The target is the Mediator complex subunit 15 KIX domain-containing protein from Stephania.

Target sequence, possibly a single domain: MRMVSRRSERVEPPPPHFPNWRAQLDPASRSRIINKIMETLRRHLPISGPEGLIELQKIAVRFEEKIFDSASSQTDYLRKLSLKMLTMETKSQSTGGHNSSQASSAT

Starting nanobody, numbered sequentially rather than by an antibody scheme: EVKLVESGGGLVQPGGSLRLSCAASGSISDYIYMGWYRQTPGKQRDLVADIYIAGLARYGDSVKGRFTISRDNTKNTVYLQMNSLKPEDTAVYYCYGYDWDGNSYWGQGTQVTVSS

This is the structural model for those sequences.
């Protein structure tokens, strides 16, 4: 009777992928983008006061995360951001002169 | 192309309660801001209450302590619980939504009448 030793499950992990574009995007770039999103949203939402700014930051982070998670490359990430922010700015202007300022007057 | 549908309005006596519902045809998570506004004839729409997707809720001064806005993701609906209703709360109540693309949507309105 002979025990046949099978090749072990010693599967060497593949070499590291060529750099993941997400790992190579520096955190300062993401922070600058989040700040730009905050500025755009602040022009179109009835945000005011310290708690409003905290809320706005949370929203801007979520906005950026949705794009960051859906993008396939850094170029795609920047393109999606630029298009989304341009669309938001353009639609808000075209839907009327009534800025969110009227809606915030009740605070 | 109806995105937001209000319901729950009606006639109620002073001191009574109503719950308004705003059902979204898509997901309420598509809206970064949703709110209830009201309008009396000859006046502009006034903010009653609003809620942001991250959880901040705000109220007009005349309704603080009597009205509560809430989101229910499982029912895909934003609610306005209106307690201790007064004749001055009589108005058409509109749901408003502002989405991630910058689009604004208004519902058709629901009448609330507070009268003896």
């Amino acid at each position: 009777m002979r025990m046949v030793s099978r090749r072990s499950e010693r599967v060497e992990p593949p070499p590291p992928h060529f750099p993941n574009w997400r790992a190579q995007l520096d955190p300062a770039s993401r922070s600058r983008i989040i700040n730009k999103i905050m500025e755009t949203l602040r022009r179109h939402l009835p945000i005011s006061g310290p708690e409003g700014l905290i809320e706005l930051q949370k929203i801007a982070v979520r906005f950026e995360e949705k794009i960051f998670d859906s993008a396939s490359s850094q170029t795609d990430y920047l393109r999606k951001l630029s298009l989304k922010m341009l669309t938001m700015e353009t639609k808000s202007q075209s839907t009327g002169g009534h800025n969110s300022s009227q809606a915030s007057s009740a605070t | 192309e109806v995105k937001l549908v209000e319901s729950g309005g009606g006639l109620v006596q002073p001191g009574g309660s109503l719950r308004l519902s705003c059902a979204a045809s898509g997901s309420i998570s598509d809206y970064i801001y949703m709110g209830w506004y009201r309008q009396t004839p000859g006046k502009q729409r006034d903010l009653v209450a609003d809620i942001y997707i991250a959880g901040l809720a705000r109220y007009g001064d005349s309704v603080k302590g009597r009205f509560t806005i809430s989101r229910d993701n499982t029912k895909n609906t934003v609610y306005l619980q209106m307690n201790s209703l007064k004749p001055e709360d009589t108005a058409v109540y509109y749901c408003y939504g502002y989405d991630w693309d910058g689009n604004s949507y208004w519902g058709q309105g629901t009448q609330v009448t507070v009268s003896s």

Every structure and every change in binding here is a computer prediction, not an observation.

## Step 1: Y52V+I53Y

If you make Y52V+I53Y in this binder, predicted binding drops sharply. In the starting design, our baseline, Y52 of the CDR2 loop lies against the target's L45, I47, E55 and I59 and hydrogen-bonds to the backbone of its P46. Next door, I53 also touches target I59. The variant has no reliable placement on the target. Valine lacks tyrosine's reach and hydroxyl, which may matter, but we can't separate the two mutations. Neither is kept.

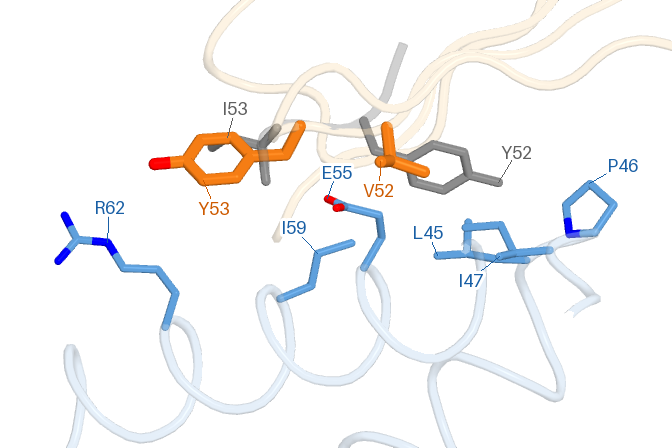
Y52V+I53Y beside target L45, P46, I47, E55 and I59, with old side chains gray, new ones orange and target residues blue. These views use one predicted model apiece and draw its polar contacts as dashes; the text follows the consensus of the predictions, so the two can differ.

## Step 2: R58Y+D101G

What R58Y+D101G does to modelled binding, relative to the baseline, is reduce it greatly. R58 in CDR2 hydrogen-bonds to the backbone of target P46, and D101 in CDR3 forms a salt bridge with target K84. The new contacts are uncertain, but glycine cannot make that bridge, a plausible part of the loss. The baseline stays.

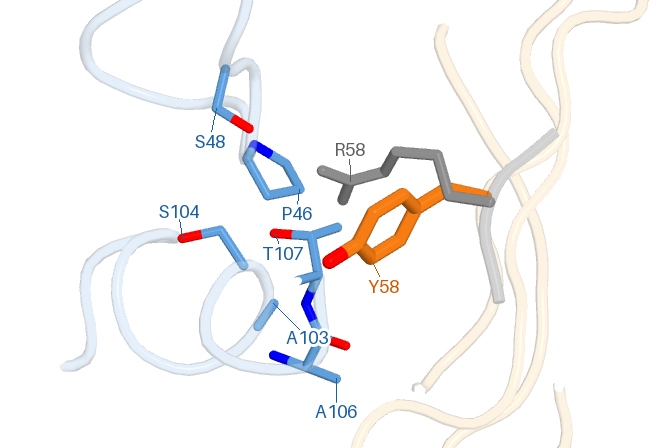
R58Y, overlaid on the earlier pose, near target P46 and S48.

## Step 3: D30E+W100F

D30E+W100F in the binder's loops is predicted to disfavor binding. D30 in CDR1 has no stable partner, whereas W100 in CDR3 rests against target I59, R62, F63 and K66. A smaller ring probably covers that patch less well, though with two mutations and no dependable structure, that is only an inference. We leave both behind.

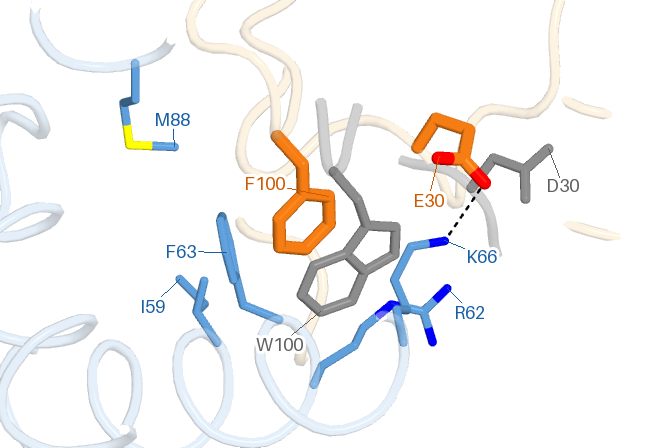
D30E+W100F with target I59, R62, F63 and K66.

## Step 4: I32P+Y98F

Make I32P+Y98F, and computed binding goes down. The binder's I32, in CDR1, touches target I59. Its Y98, in CDR3, leans on target H44 and L45 and hydrogen-bonds to S92. Proline restricts the backbone and phenylalanine has no hydroxyl, so either could be responsible. The model can't settle where this variant sits, and it is dropped.

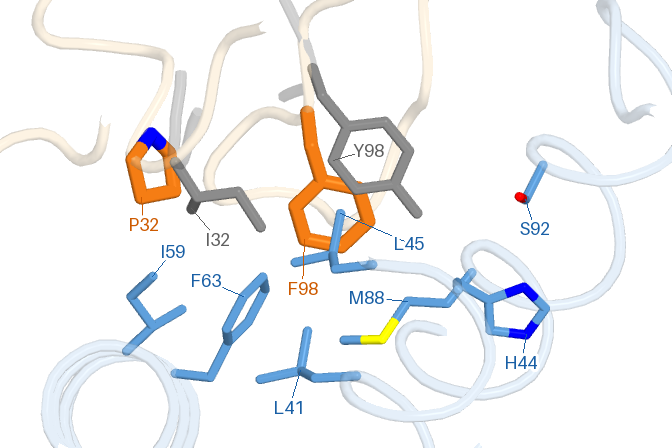
I32P+Y98F among target H44, L45, I59 and S92.

## Step 5: Y33W+G55F

Relative to the baseline, Y33W+G55F cuts predicted binding severely. Y33 in CDR1 contacts target L45 and P46, while the backbone of G55 in CDR2 hydrogen-bonds to target E55. Both mutations add bulk, and replacing glycine may also strain the loop, but there is no trustworthy arrangement to check this against. Neither goes forward.

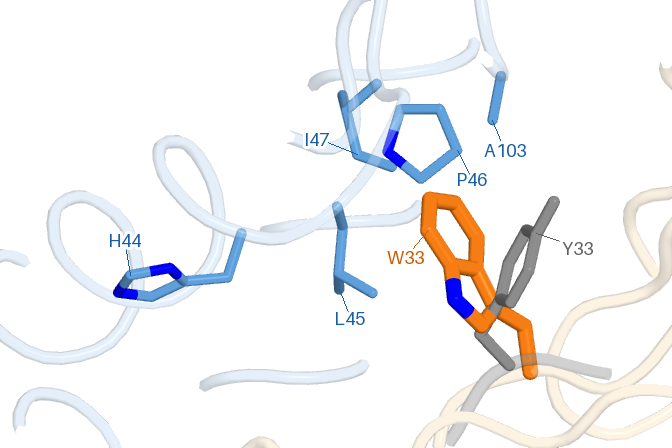
Y33W, superimposed on the earlier pose, with target H44, L45, P46 and I47.

## Step 6: A54V

A54V, within the binder's CDR2, strongly disfavors binding in the model. The alanine sits against target K58 and makes a backbone hydrogen bond to target E55. Valine's contacts are unresolved, but its branched side chain may be awkward where the loop comes so close to the target's helix. Alanine stays.

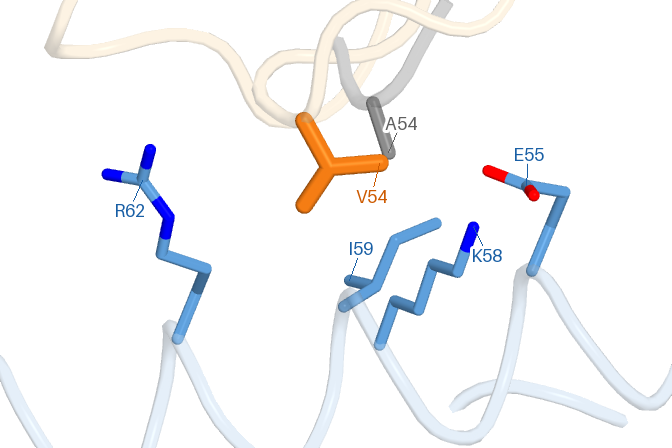
A54V next to target E55, K58, I59 and R62.

## Step 7: I32Y+Y59L

If you introduce I32Y+Y59L, expected binding falls a long way. Binder I32 has a hydrophobic contact with target I59, while the binder's own Y59 has no lasting contact. Tyrosine might be too large at 32, or leucine might disturb CDR2 from within. With no clear placement we can't tell, and the baseline is unchanged.

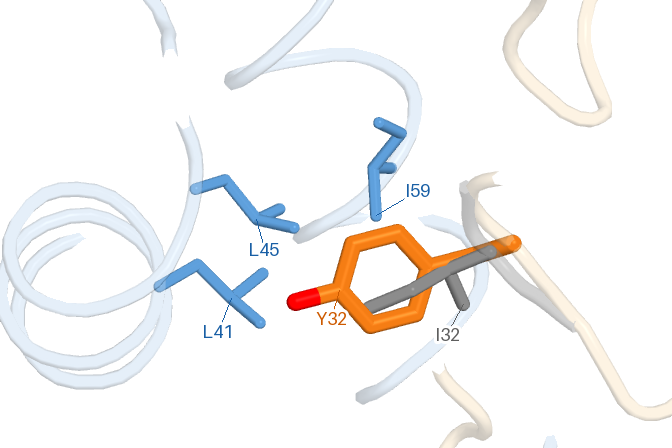
I32Y, laid onto the earlier pose, facing target L41, L45 and I59.

## Step 8: R58F+Y98Q

What R58F+Y98Q does to predicted binding is weaken it drastically. Phenylalanine's side chain cannot replace the hydrogen bond from binder R58 to the target's P46 backbone. Glutamine gives up the ring that Y98 sets against target H44 and L45. Either loss could contribute, although the new geometry is uncertain. We discard the pair.

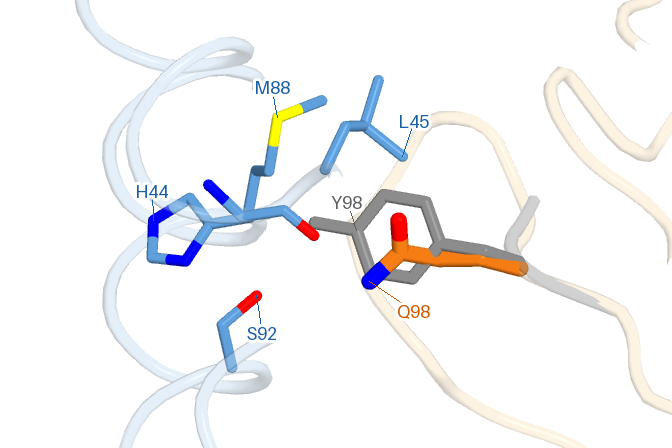
Y98Q, placed on the earlier pose, with target H44, L45, M88 and S92.

## Step 9: Y33F+L56A

Y33F+L56A on the binding face heavily disfavors computed binding. Binder Y33 lies on target L45 and P46. L56, in CDR2, lies on target E51 and E55, and its backbone hydrogen-bonds to E55. Alanine offers that helix much less surface, but the missing hydroxyl at 33 could matter too. No convincing complex emerges, and neither mutation is retained.

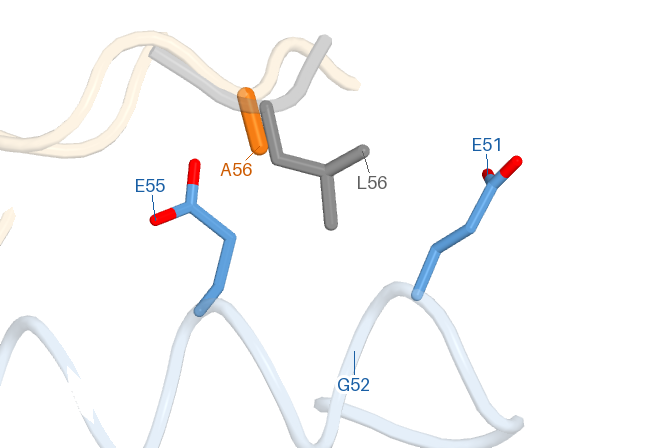
L56A opposite target E51, G52 and E55.

## Step 10: R58A+Y98F

Put R58A+Y98F into the binder, and modelled binding goes down steeply. Each mutation removes a hydrogen-bonding group, from residues that bond to the target's P46 backbone and to its S92, respectively. Those polar links may help position this baseline, though the variant's own contacts can't be read reliably. We set it aside.

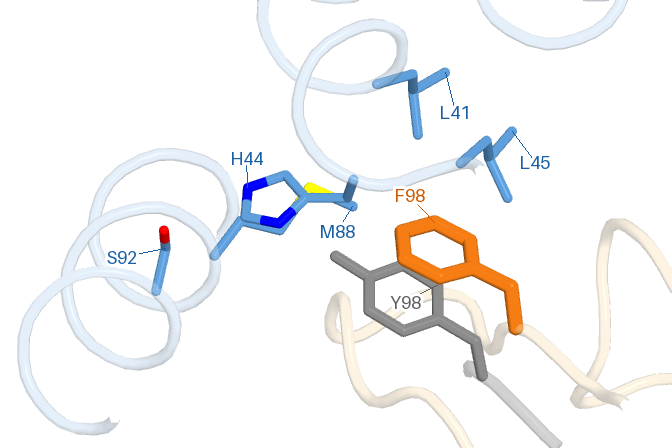
Y98F alongside target H44, L45, M88 and S92.

## Step 11: A54S+Y59W

What A54S+Y59W does to predicted binding is essentially nothing. Binder S54 hydrogen-bonds to target E55 but no longer rests on K58 as alanine does, and binder position 59 still has no regular partner. The binder shifts, losing Y52's contact with target L45 and G55's backbone bond to target E55. Small, unbranched serine seems easier to accommodate than valine, although the second mutation clouds the comparison. We keep the baseline.

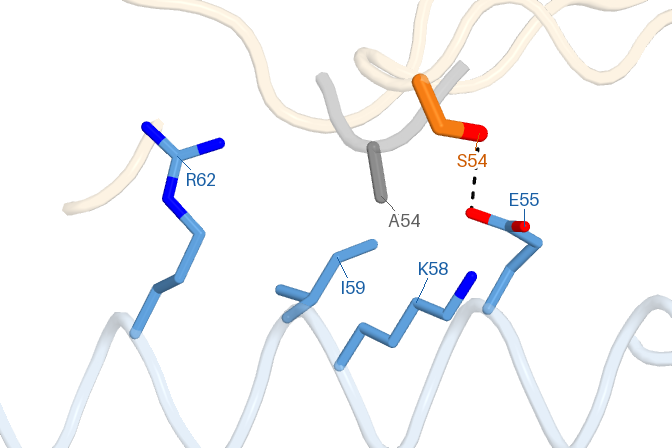
A54S with target E55, K58, I59 and R62.

## Step 12: Y98L

Y98L in the binder's CDR3 is expected to disfavor binding strongly. Leucine is hydrophobic, but it has neither the flat ring that meets target H44 and L45 nor a hydroxyl for target S92. Its placement is unclear, yet this lone mutation suggests that the starting pose benefits from those contacts. It isn't adopted.

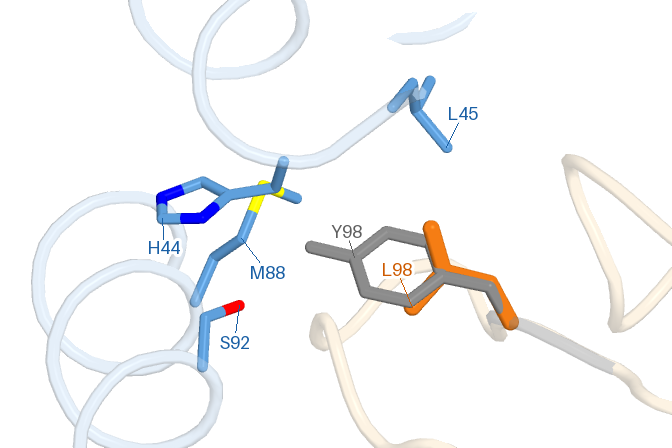
Y98L, overlaid on the earlier pose, near target H44, L45 and S92.

## Step 13: I32V

If you make I32V, predicted binding falls sharply. Valine is only one carbon smaller than the binder's isoleucine, so perhaps it no longer reaches target I59. That contact alone hardly explains so large an effect, and the variant yields no dependable structure. Isoleucine stays.

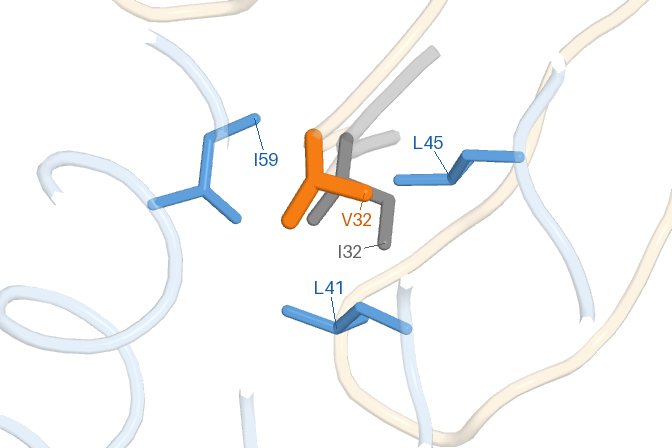
I32V beside target L41, L45 and I59.

## Step 14: R58H

Compared with the baseline, R58H reduces computed binding. Histidine can donate a hydrogen bond, but it is shorter than arginine and usually uncharged, so it may miss the target backbone at P46. The model leaves its position in doubt, and we stay with arginine.

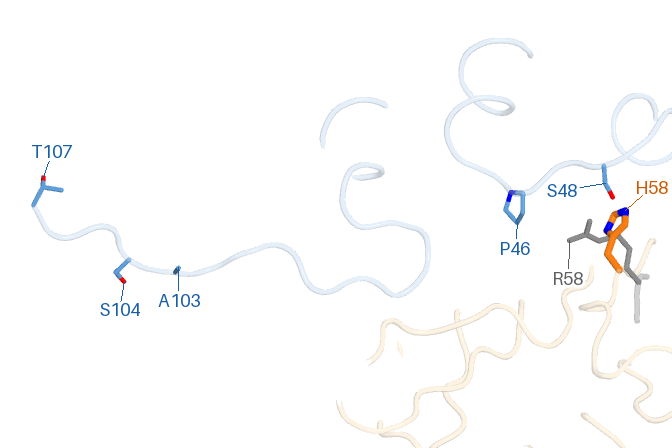
R58H near target P46 and S48.

## Step 15: I53F+L56Y

I53F+L56Y within the binder's CDR2 favors predicted binding. Position 53 exchanges its contact with target I59 for one with R62, and gains a backbone hydrogen bond to target E55. Y56 preserves leucine's contacts with target E51 and E55, backbone bond included. It also reaches target I47 and G52 and hydrogen-bonds to the backbone of S48.

An aromatic ring suits the flat face of an arginine, and tyrosine offers a broad surface with a polar tip, so both mutations could be helping. The binder also moves: Y33 loses its packing against target L45 and P46, and Y52 loses its bond to P46. This variant becomes the baseline.

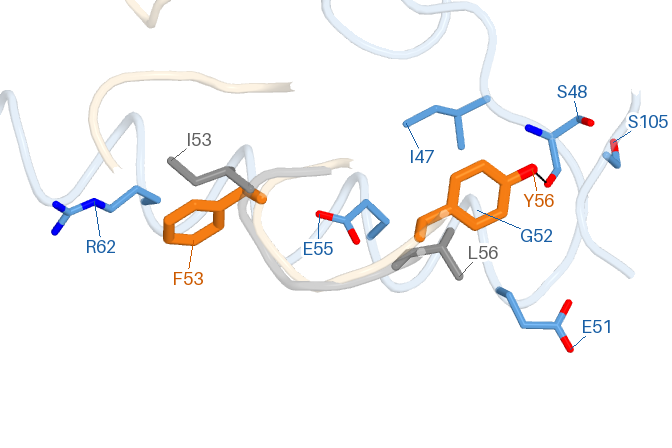
I53F+L56Y with target I47, S48, E51, G52, E55 and R62.

## Step 16: Y33L+Y98R

What Y33L+Y98R does to modelled binding, relative to this new baseline, is improve it. In the shifted pose, binder Y33 only grazes target L45, and Y98 has no consistent partner. After the mutations, L33 makes no stable contact and R98 just brushes target N99. These contacts don't explain the gain. The shift may have freed both positions, which would reconcile this result with the earlier losses involving them. Both mutations carry forward.

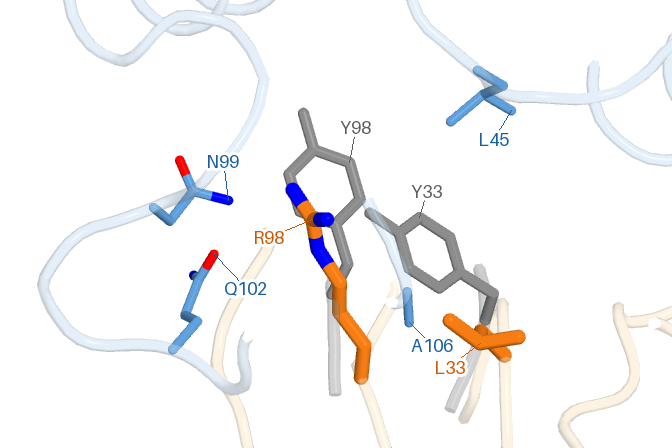
Y33L+Y98R with target L45, N99, Q102 and A106.

## Step 17: N103D

Make N103D in the binder's CDR3, and predicted binding goes up. The asparagine, which contacts target K91 in the starting design, has no steady partner in the current baseline. Aspartate forms a salt bridge with that lysine. It is nearly the same size, so the added negative charge is the likely reason. The pose adjusts again, and binder I32 loses a contact with target F63, while W100 loses a backbone hydrogen bond to target K84. We keep the mutation.

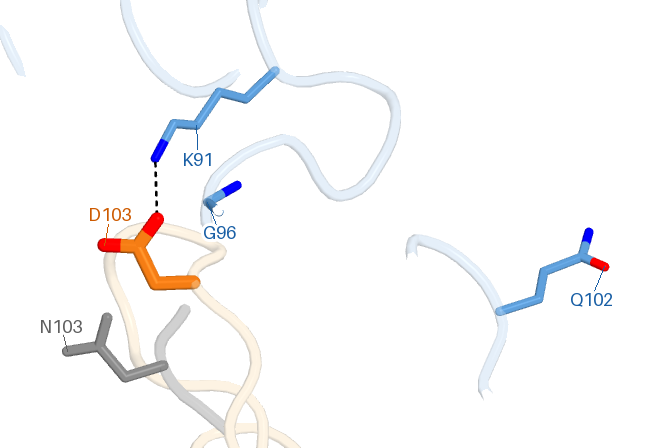
N103D with target K91, G96 and Q102.

## What this target wants

The best design overall carries Y33L+I53F+L56Y+Y98R+N103D. It is predicted to bind far better than the start, and its interface is modelled with confidence.

Final sequence: EVKLVESGGGLVQPGGSLRLSCAASGSISDYILMGWYRQTPGKQRDLVADIYFAGYARYGDSVKGRFTISRDNTKNTVYLQMNSLKPEDTAVYYCYGRDWDGDSYWGQGTQVTVSS

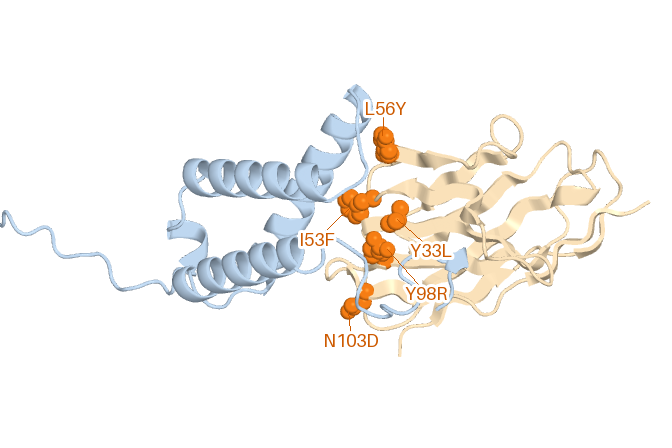
The whole final complex, with the target pale blue, the binder pale orange and the side chains that differ from the start as orange spheres.

The predictions favor a CDR2 that lies close against the target's helix, with the backbone of binder positions 53 through 56 hydrogen-bonding to target E55. That goes with small residues in the middle, A54 and G55, and aromatic ones on either side. Y52 covers target L45, I47, E55 and I59. F53 meets target R62, and Y56 spans from the helix to the target's loop at I47 and S48, although the evidence supports those last two only as a pair.

Beside this, the predictions favor hydrophobic coverage of target I59, with isoleucine at binder position 32 and tryptophan at 100, which also reaches target R62, F63 and K66. Arginine remains the preferred residue at binder position 58, where it ends up resting against target P46.

They also favor acidic side chains opposite the target's basic ones. Binder D101 pairs with target K84, and D103 with target K91. Binder D30, unengaged at the start, finishes with salt bridges to target R62 and K66. Of these, only D103 is tested on its own.

As for what to avoid, the single mutations argue against valine at binder position 32 or 54, histidine at 58 and, in the starting pose, leucine at 98. The pairs warn less firmly against shrinking Y52, W100 or position 56, enlarging G55, or removing the charge of D101. Positions 33 and 98 carry little of the final interface despite their early contacts, so whenever the predicted pose moves, look again at which residues are doing the work.